The target was a type II toxin-antitoxin system PemK/MazF family toxin from Chloroflexota.

Target sequence: MPSTTIYKQGDILLVPFPYTDQSAIKRRPAVVLSSETYNRLHPDIILAPITSQITNRPDEVSLVDWQTAGLLKPGVVKPILSSFDATLVRRQLGKLSANDLQAVRAMFAQILDLNP

Starting nanobody, numbered sequentially rather than by an antibody scheme: QVQLVESGGGSVQAGGSLRLSCAASGTTSNIDKMGWFRQAPGKEREGVAALYTDDGSTYYADSVKGRFTVSLDNAKNTVYLQMNSLKPEDTALYYCAALTKWVDSSGHRDFKLYWGQGTQVTVSA

All structures and binding outcomes described here were computed, and none was measured.

## Candidate 1: position 107

Changing glycine 107 to lysine in the binder's CDR3 was predicted to diminish binding, and the starting design stayed. Glycine had no consistent contact, whereas lysine hydrogen-bonded to the backbone of target Pro2 and Ile6. Binder Phe111 meanwhile lost contact with target Leu93. The loop may need glycine's flexibility more than extra hydrogen bonds.

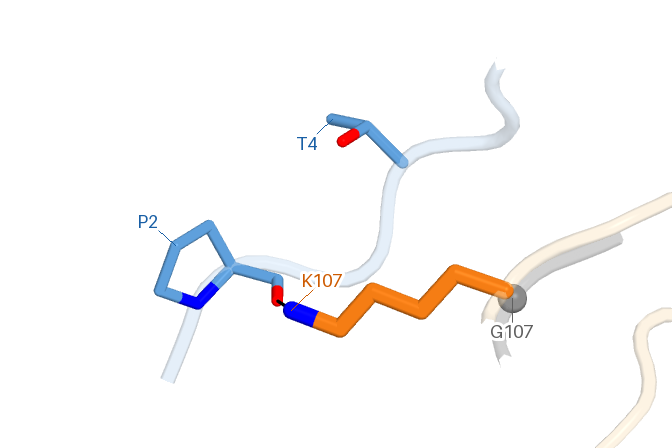
Glycine 107 to lysine near target Pro2 and Thr4, with the old side chain gray, the new one orange and target residues blue. These views use one predicted model apiece and draw its polar contacts as dashes; a bond that most other predictions lack is treated as absent in the text.

## Candidate 2: position 57

With serine 57 to glutamate in CDR2, the modelled interaction got stronger, making this the best design so far. Serine only grazed target Arg90 and Arg91. The longer, negatively charged glutamate formed salt bridges with both and with target Arg27, probably supplying the countercharge this positive patch favored.

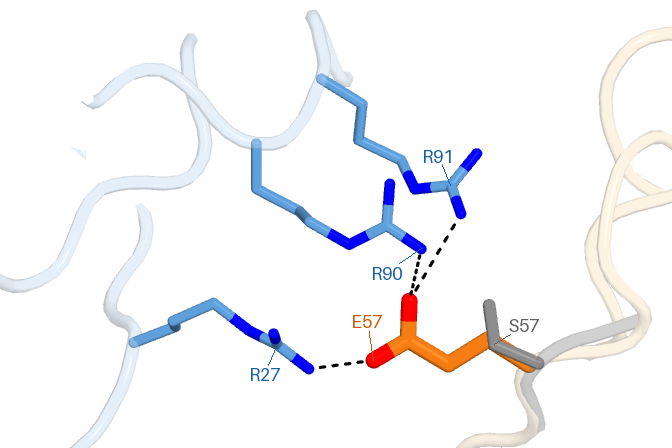
Serine 57 to glutamate with target Arg27, Arg90 and Arg91.

## Candidate 3: positions 52 and 55

Two CDR2 edits, tyrosine 52 to aspartate and aspartate 55 to tryptophan, were together predicted to impair binding severely and were dropped. Tyr52 had rested against target Arg91, while Asp55 had formed salt bridges with target Arg90 and Arg91. The variant could not be placed reliably, and neither edit could be blamed alone.

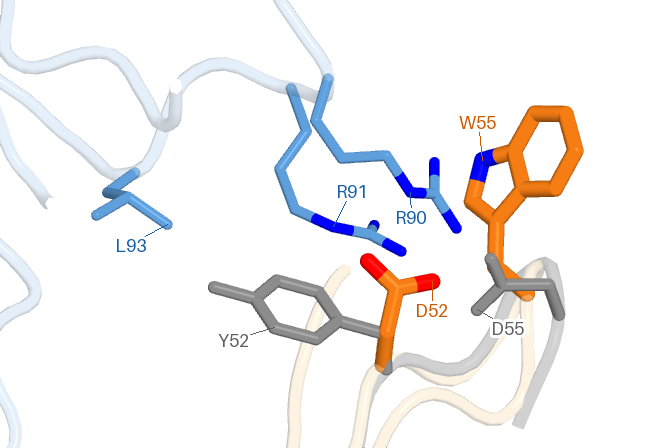
Tyrosine 52 to aspartate and aspartate 55 to tryptophan, overlaid on the earlier pose, with target Arg90, Arg91 and Leu93.

## Candidate 4: position 111

Phenylalanine 111 to glutamine in CDR3 was predicted to destabilize the complex greatly, so phenylalanine stayed. Its ring had lain against the target strand at Gln92, Leu93 and Gly94. Flexible, polar glutamine yielded no dependable binding geometry, perhaps because it could not cover that surface.

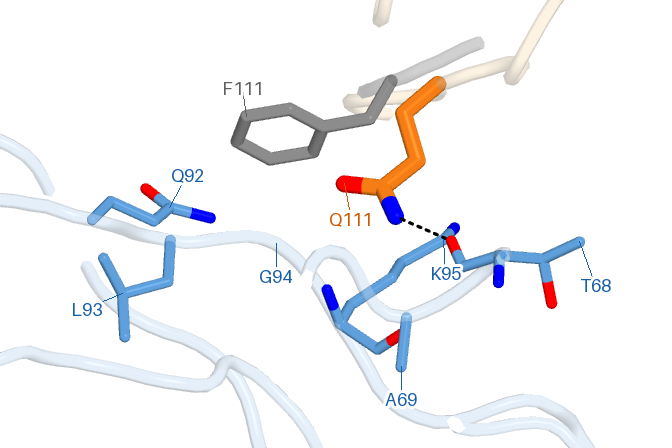
Phenylalanine 111 to glutamine with target Thr68, Ala69 and Gln92 through Lys95.

## Candidate 5: position 32

The modelled interaction got much weaker with aspartate 32 to phenylalanine in CDR1, and the edit was discarded. Aspartate had brushed target Gln92, and phenylalanine merely brushed Arg91, Gln92 and Leu93. Binder Phe111 gained contact with target Lys95, while binder Arg109 stopped resting on target Gln92. These small shifts did not explain so large a decline.

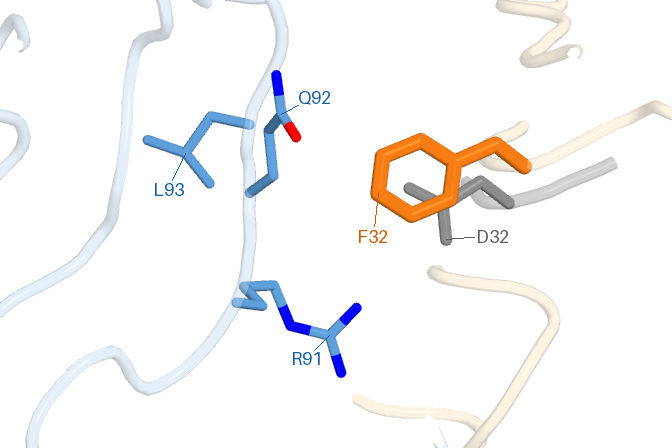
Aspartate 32 to phenylalanine with target Arg91, Gln92 and Leu93.

## Candidate 6: position 111

Phenylalanine 111 to leucine was predicted to diminish binding sharply and was not kept. The ring's fit along target Gln92 to Gly94 gave way to an uncertain placement of the binder. Since leucine is also hydrophobic, the site seemed to need phenylalanine's size or flat shape as well.

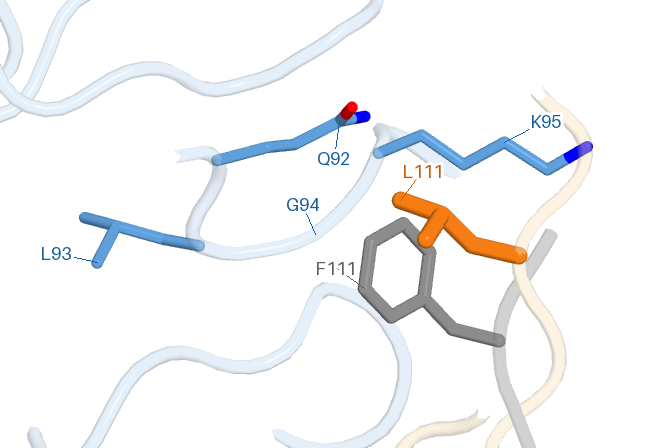
Phenylalanine 111 to leucine with target Gln92 through Lys95.

## Candidate 7: positions 54 and 107

Combining aspartate 54 to arginine in CDR2 with glycine 107 to phenylalanine in CDR3 was predicted to impair binding greatly, and both were dropped. Asp54 had formed a salt bridge with target Arg91, while Gly107 had no lasting partner. No trustworthy arrangement emerged. Charge repulsion or a stiffer loop could have contributed, but the effects were inseparable.

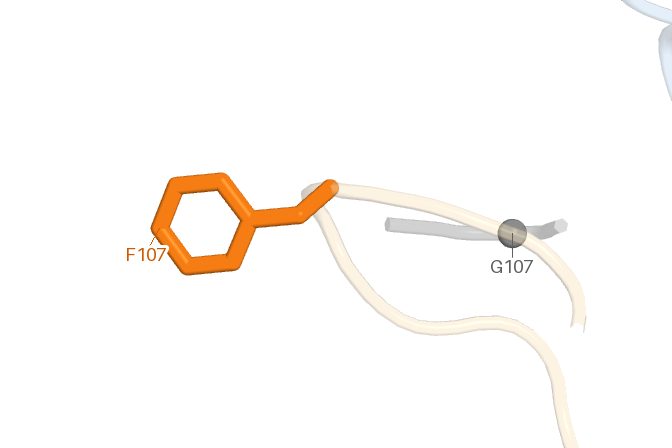
Glycine 107 to phenylalanine, overlaid on the earlier pose, with no target residue near enough to draw.

## Candidate 8: position 33

Lysine 33 to arginine in CDR1 was predicted to stabilize the complex and joined the best design so far. Lysine had hydrogen-bonded to the backbone of target Gly70. Arginine kept that bond, added one to the backbone of target Leu93 and leaned against that residue. Its broad guanidinium group probably helped by spanning both segments.

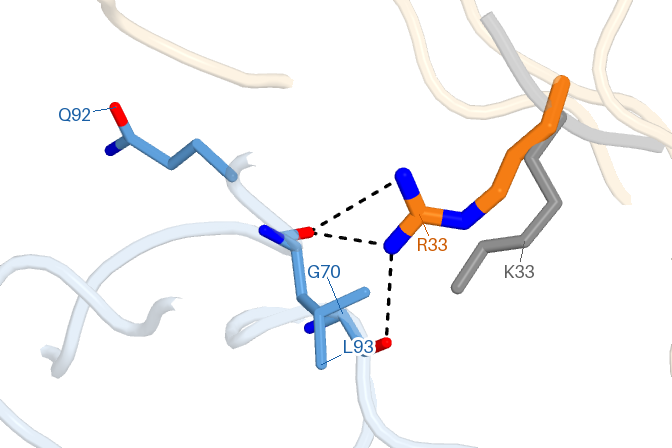
Lysine 33 to arginine with target Gly70, Gln92 and Leu93.

## Candidate 9: positions 59 and 99

Tyrosine 59 to phenylalanine in CDR2 and leucine 99 to arginine in CDR3 were jointly predicted to boost binding, and both were carried forward. Tyr59 by then only skimmed target Leu14 and Leu72, whereas phenylalanine settled against Leu14. Leu99 had lightly touched target Gly70 and Leu93, whereas arginine hydrogen-bonded to the Leu93 backbone, and binder Arg33 gave up its contacts there. Either the nonpolar fit or the new hydrogen-bond donor might have helped.

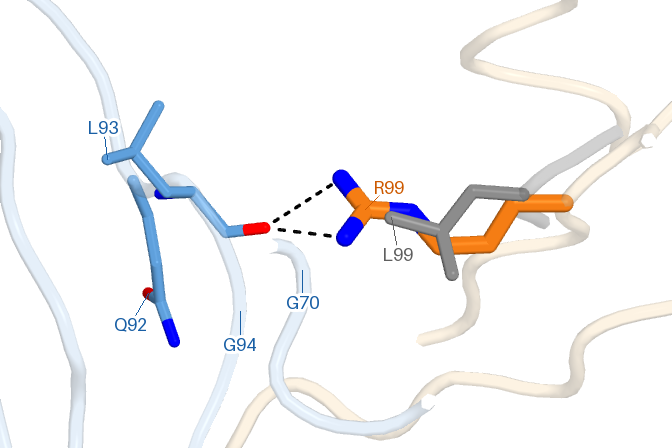
Leucine 99 to arginine with target Gly70, Gln92, Leu93 and Gly94.

## Candidate 10: position 59

Phenylalanine 59 to glutamate weakened the modelled interaction, so phenylalanine remained. The contact with target Leu14 disappeared, leaving only a glancing one with Leu72. Although an acid had suited nearby binder position 57, this position faced leucines and apparently preferred a nonpolar side chain.

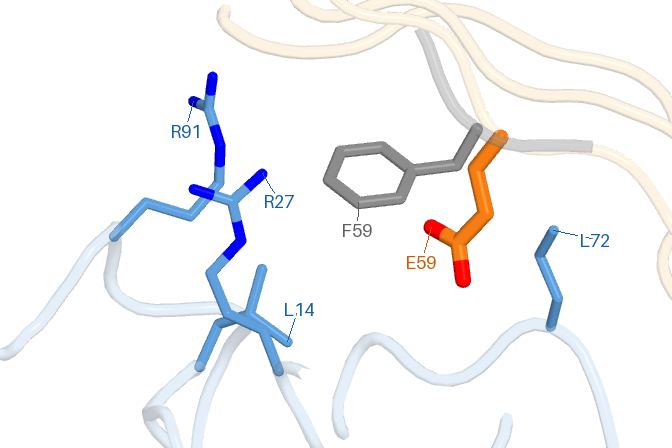
Phenylalanine 59 to glutamate with target Leu14, Arg27, Leu72 and Arg91.

## Candidate 11: position 109

Predicted binding was essentially unchanged by arginine 109 to tyrosine in CDR3, and arginine was retained. Arginine had both hydrogen-bonded to and rested on target Gln92. Tyrosine lost the bond but lay against target Thr5 and Gln92, plausibly an even trade.

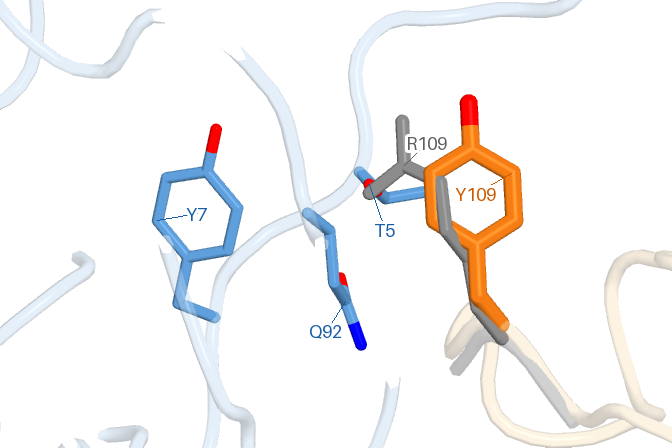
Arginine 109 to tyrosine with target Thr5, Tyr7 and Gln92.

## Candidate 12: position 110

Aspartate 110 to glutamine in CDR3 left the modelled interaction about the same and was not adopted. A hydrogen bond replaced the salt bridge with target Lys95, and binder Arg109 no longer rested on target Gln92. A neutral polar partner seemed sufficient for this lysine.

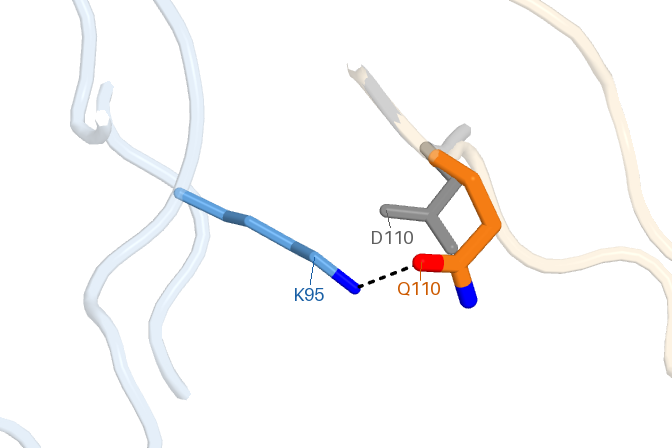
Aspartate 110 to glutamine with target Lys95.

## Candidate 13: position 52

On its own, tyrosine 52 to alanine was predicted to destabilize the complex severely, and it was set aside. Alanine hardly reached target Arg91, where the ring had sat. Binder Arg33 regained its hydrogen bond to the target Leu93 backbone, evidently without compensating. Aromatic rings pair well with arginine, which may explain the tyrosine's importance.

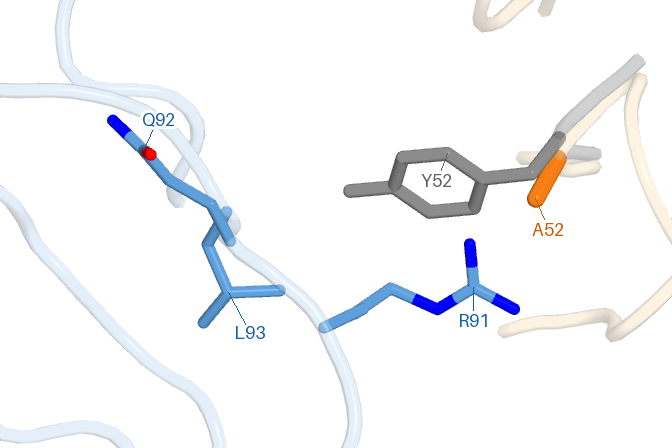
Tyrosine 52 to alanine with target Arg91, Gln92 and Leu93.

## Candidate 14: position 54

Aspartate 54 to tryptophan was predicted to impair binding, so aspartate stayed. The salt bridge with target Arg91 vanished and tryptophan found no stable partner, although binder Glu57 now lay against Arg91. Negative charge appeared more useful here than bulk.

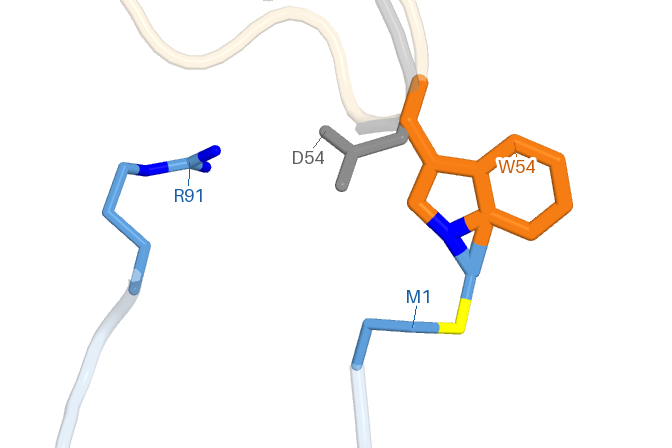
Aspartate 54 to tryptophan with target Met1 and Arg91.

## Candidate 15: position 111

With phenylalanine 111 to valine, the modelled interaction got far weaker, and the edit was discarded. Valine lost the ring's contacts with target Gln92 and Gly94 and only grazed Thr68. Binder His108 also stopped resting against target Glu36. As with glutamine and leucine, the result suggested that this position needed a broad ring.

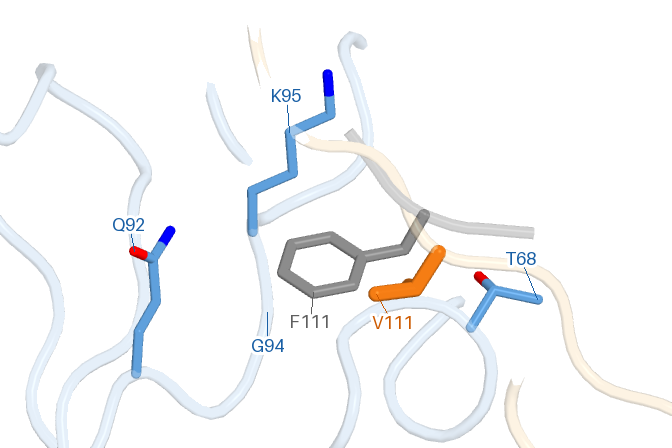
Phenylalanine 111 to valine with target Thr68, Gln92, Gly94 and Lys95.

## Candidate 16: position 57

Glutamate 57 to tyrosine was predicted to diminish binding, leaving glutamate in place. Tyrosine lay against target Leu14, Arg90 and Arg91, and binder Phe59 gained contact with target Leu72. However, the salt bridges to target Arg27, Arg90 and Arg91 were gone. Together with the serine comparison, this pointed to charge as the useful property.

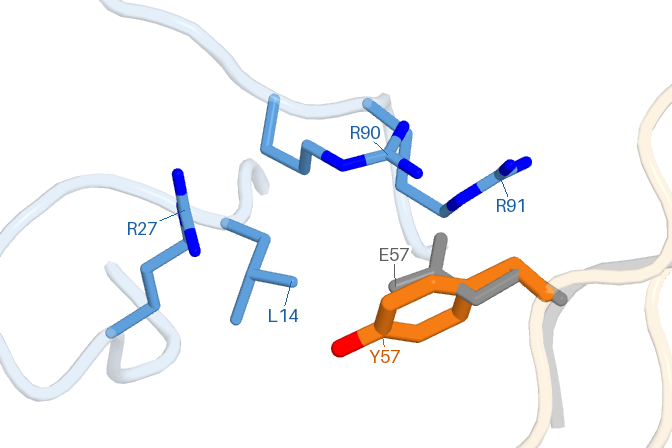
Glutamate 57 to tyrosine with target Leu14, Arg27, Arg90 and Arg91.

## Candidate 17: position 113

Leucine 113 to tyrosine in CDR3 made little predicted difference to binding, and leucine was kept. Leucine had rested on target Thr68. Tyrosine contacted target Thr68 and Gly70 and hydrogen-bonded to the backbone of each. Those bonds may only have repaid the cost of displacing water.

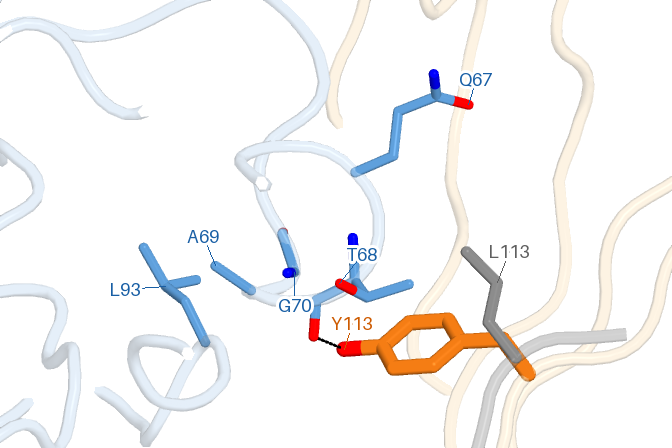
Leucine 113 to tyrosine with target Gln67 through Gly70 and Leu93.

## Candidate 18: position 52

Tyrosine 52 to lysine was predicted to impair binding greatly and was dropped. The ring against target Arg91 was removed, and the binder's position became uncertain. Lysine might have been repelled by the target's arginines, but alanine's result suggested that losing the ring was already costly.

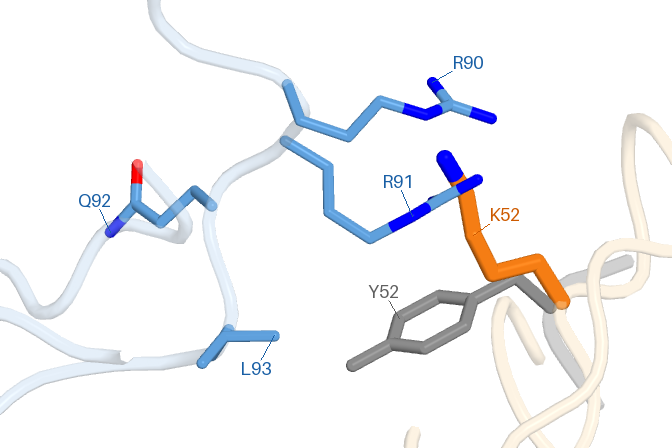
Tyrosine 52 to lysine, overlaid on the earlier pose, with target Arg90 through Leu93.

## The final design

Candidate 9 was the overall best, carrying lysine 33 to arginine, serine 57 to glutamate, tyrosine 59 to phenylalanine and leucine 99 to arginine. It was predicted to bind far better than the start, with a confidently modelled interface.

Final sequence: QVQLVESGGGSVQAGGSLRLSCAASGTTSNIDRMGWFRQAPGKEREGVAALYTDDGETFYADSVKGRFTVSLDNAKNTVYLQMNSLKPEDTALYYCAARTKWVDSSGHRDFKLYWGQGTQVTVSA

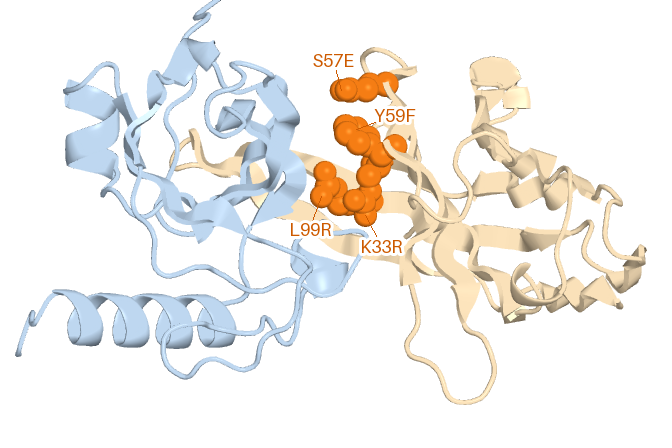
The final complex, with the target pale blue, the binder pale orange and side chains differing from the start as orange spheres.

## What the target wanted

The predictions favored an acidic CDR2, with binder Asp54, Asp55 and Glu57 facing the target's Arg27, Arg90 and Arg91 patch. They depended strongly on aromatic rings at binder Tyr52, against target Arg91, and binder Phe111, against target Gln92 and Gly94. They also favored binder Arg33 at the target Gly70 backbone and, as a pair, nonpolar Phe59 against target Leu14 with Arg99 at the target Leu93 backbone.

Binder His108 met target Lys8 and Glu36, and framework Gly47 bonded to the target Leu72 backbone, but neither was varied. Binder positions 109, 110 and 113 each tolerated an alternative without predicted gain.

The predictions argued against removing the binder's rings at 52 or 111, trading its acids at 54 or 57 for aromatics, placing an acid at 59, or introducing phenylalanine at 32 or lysine at 107.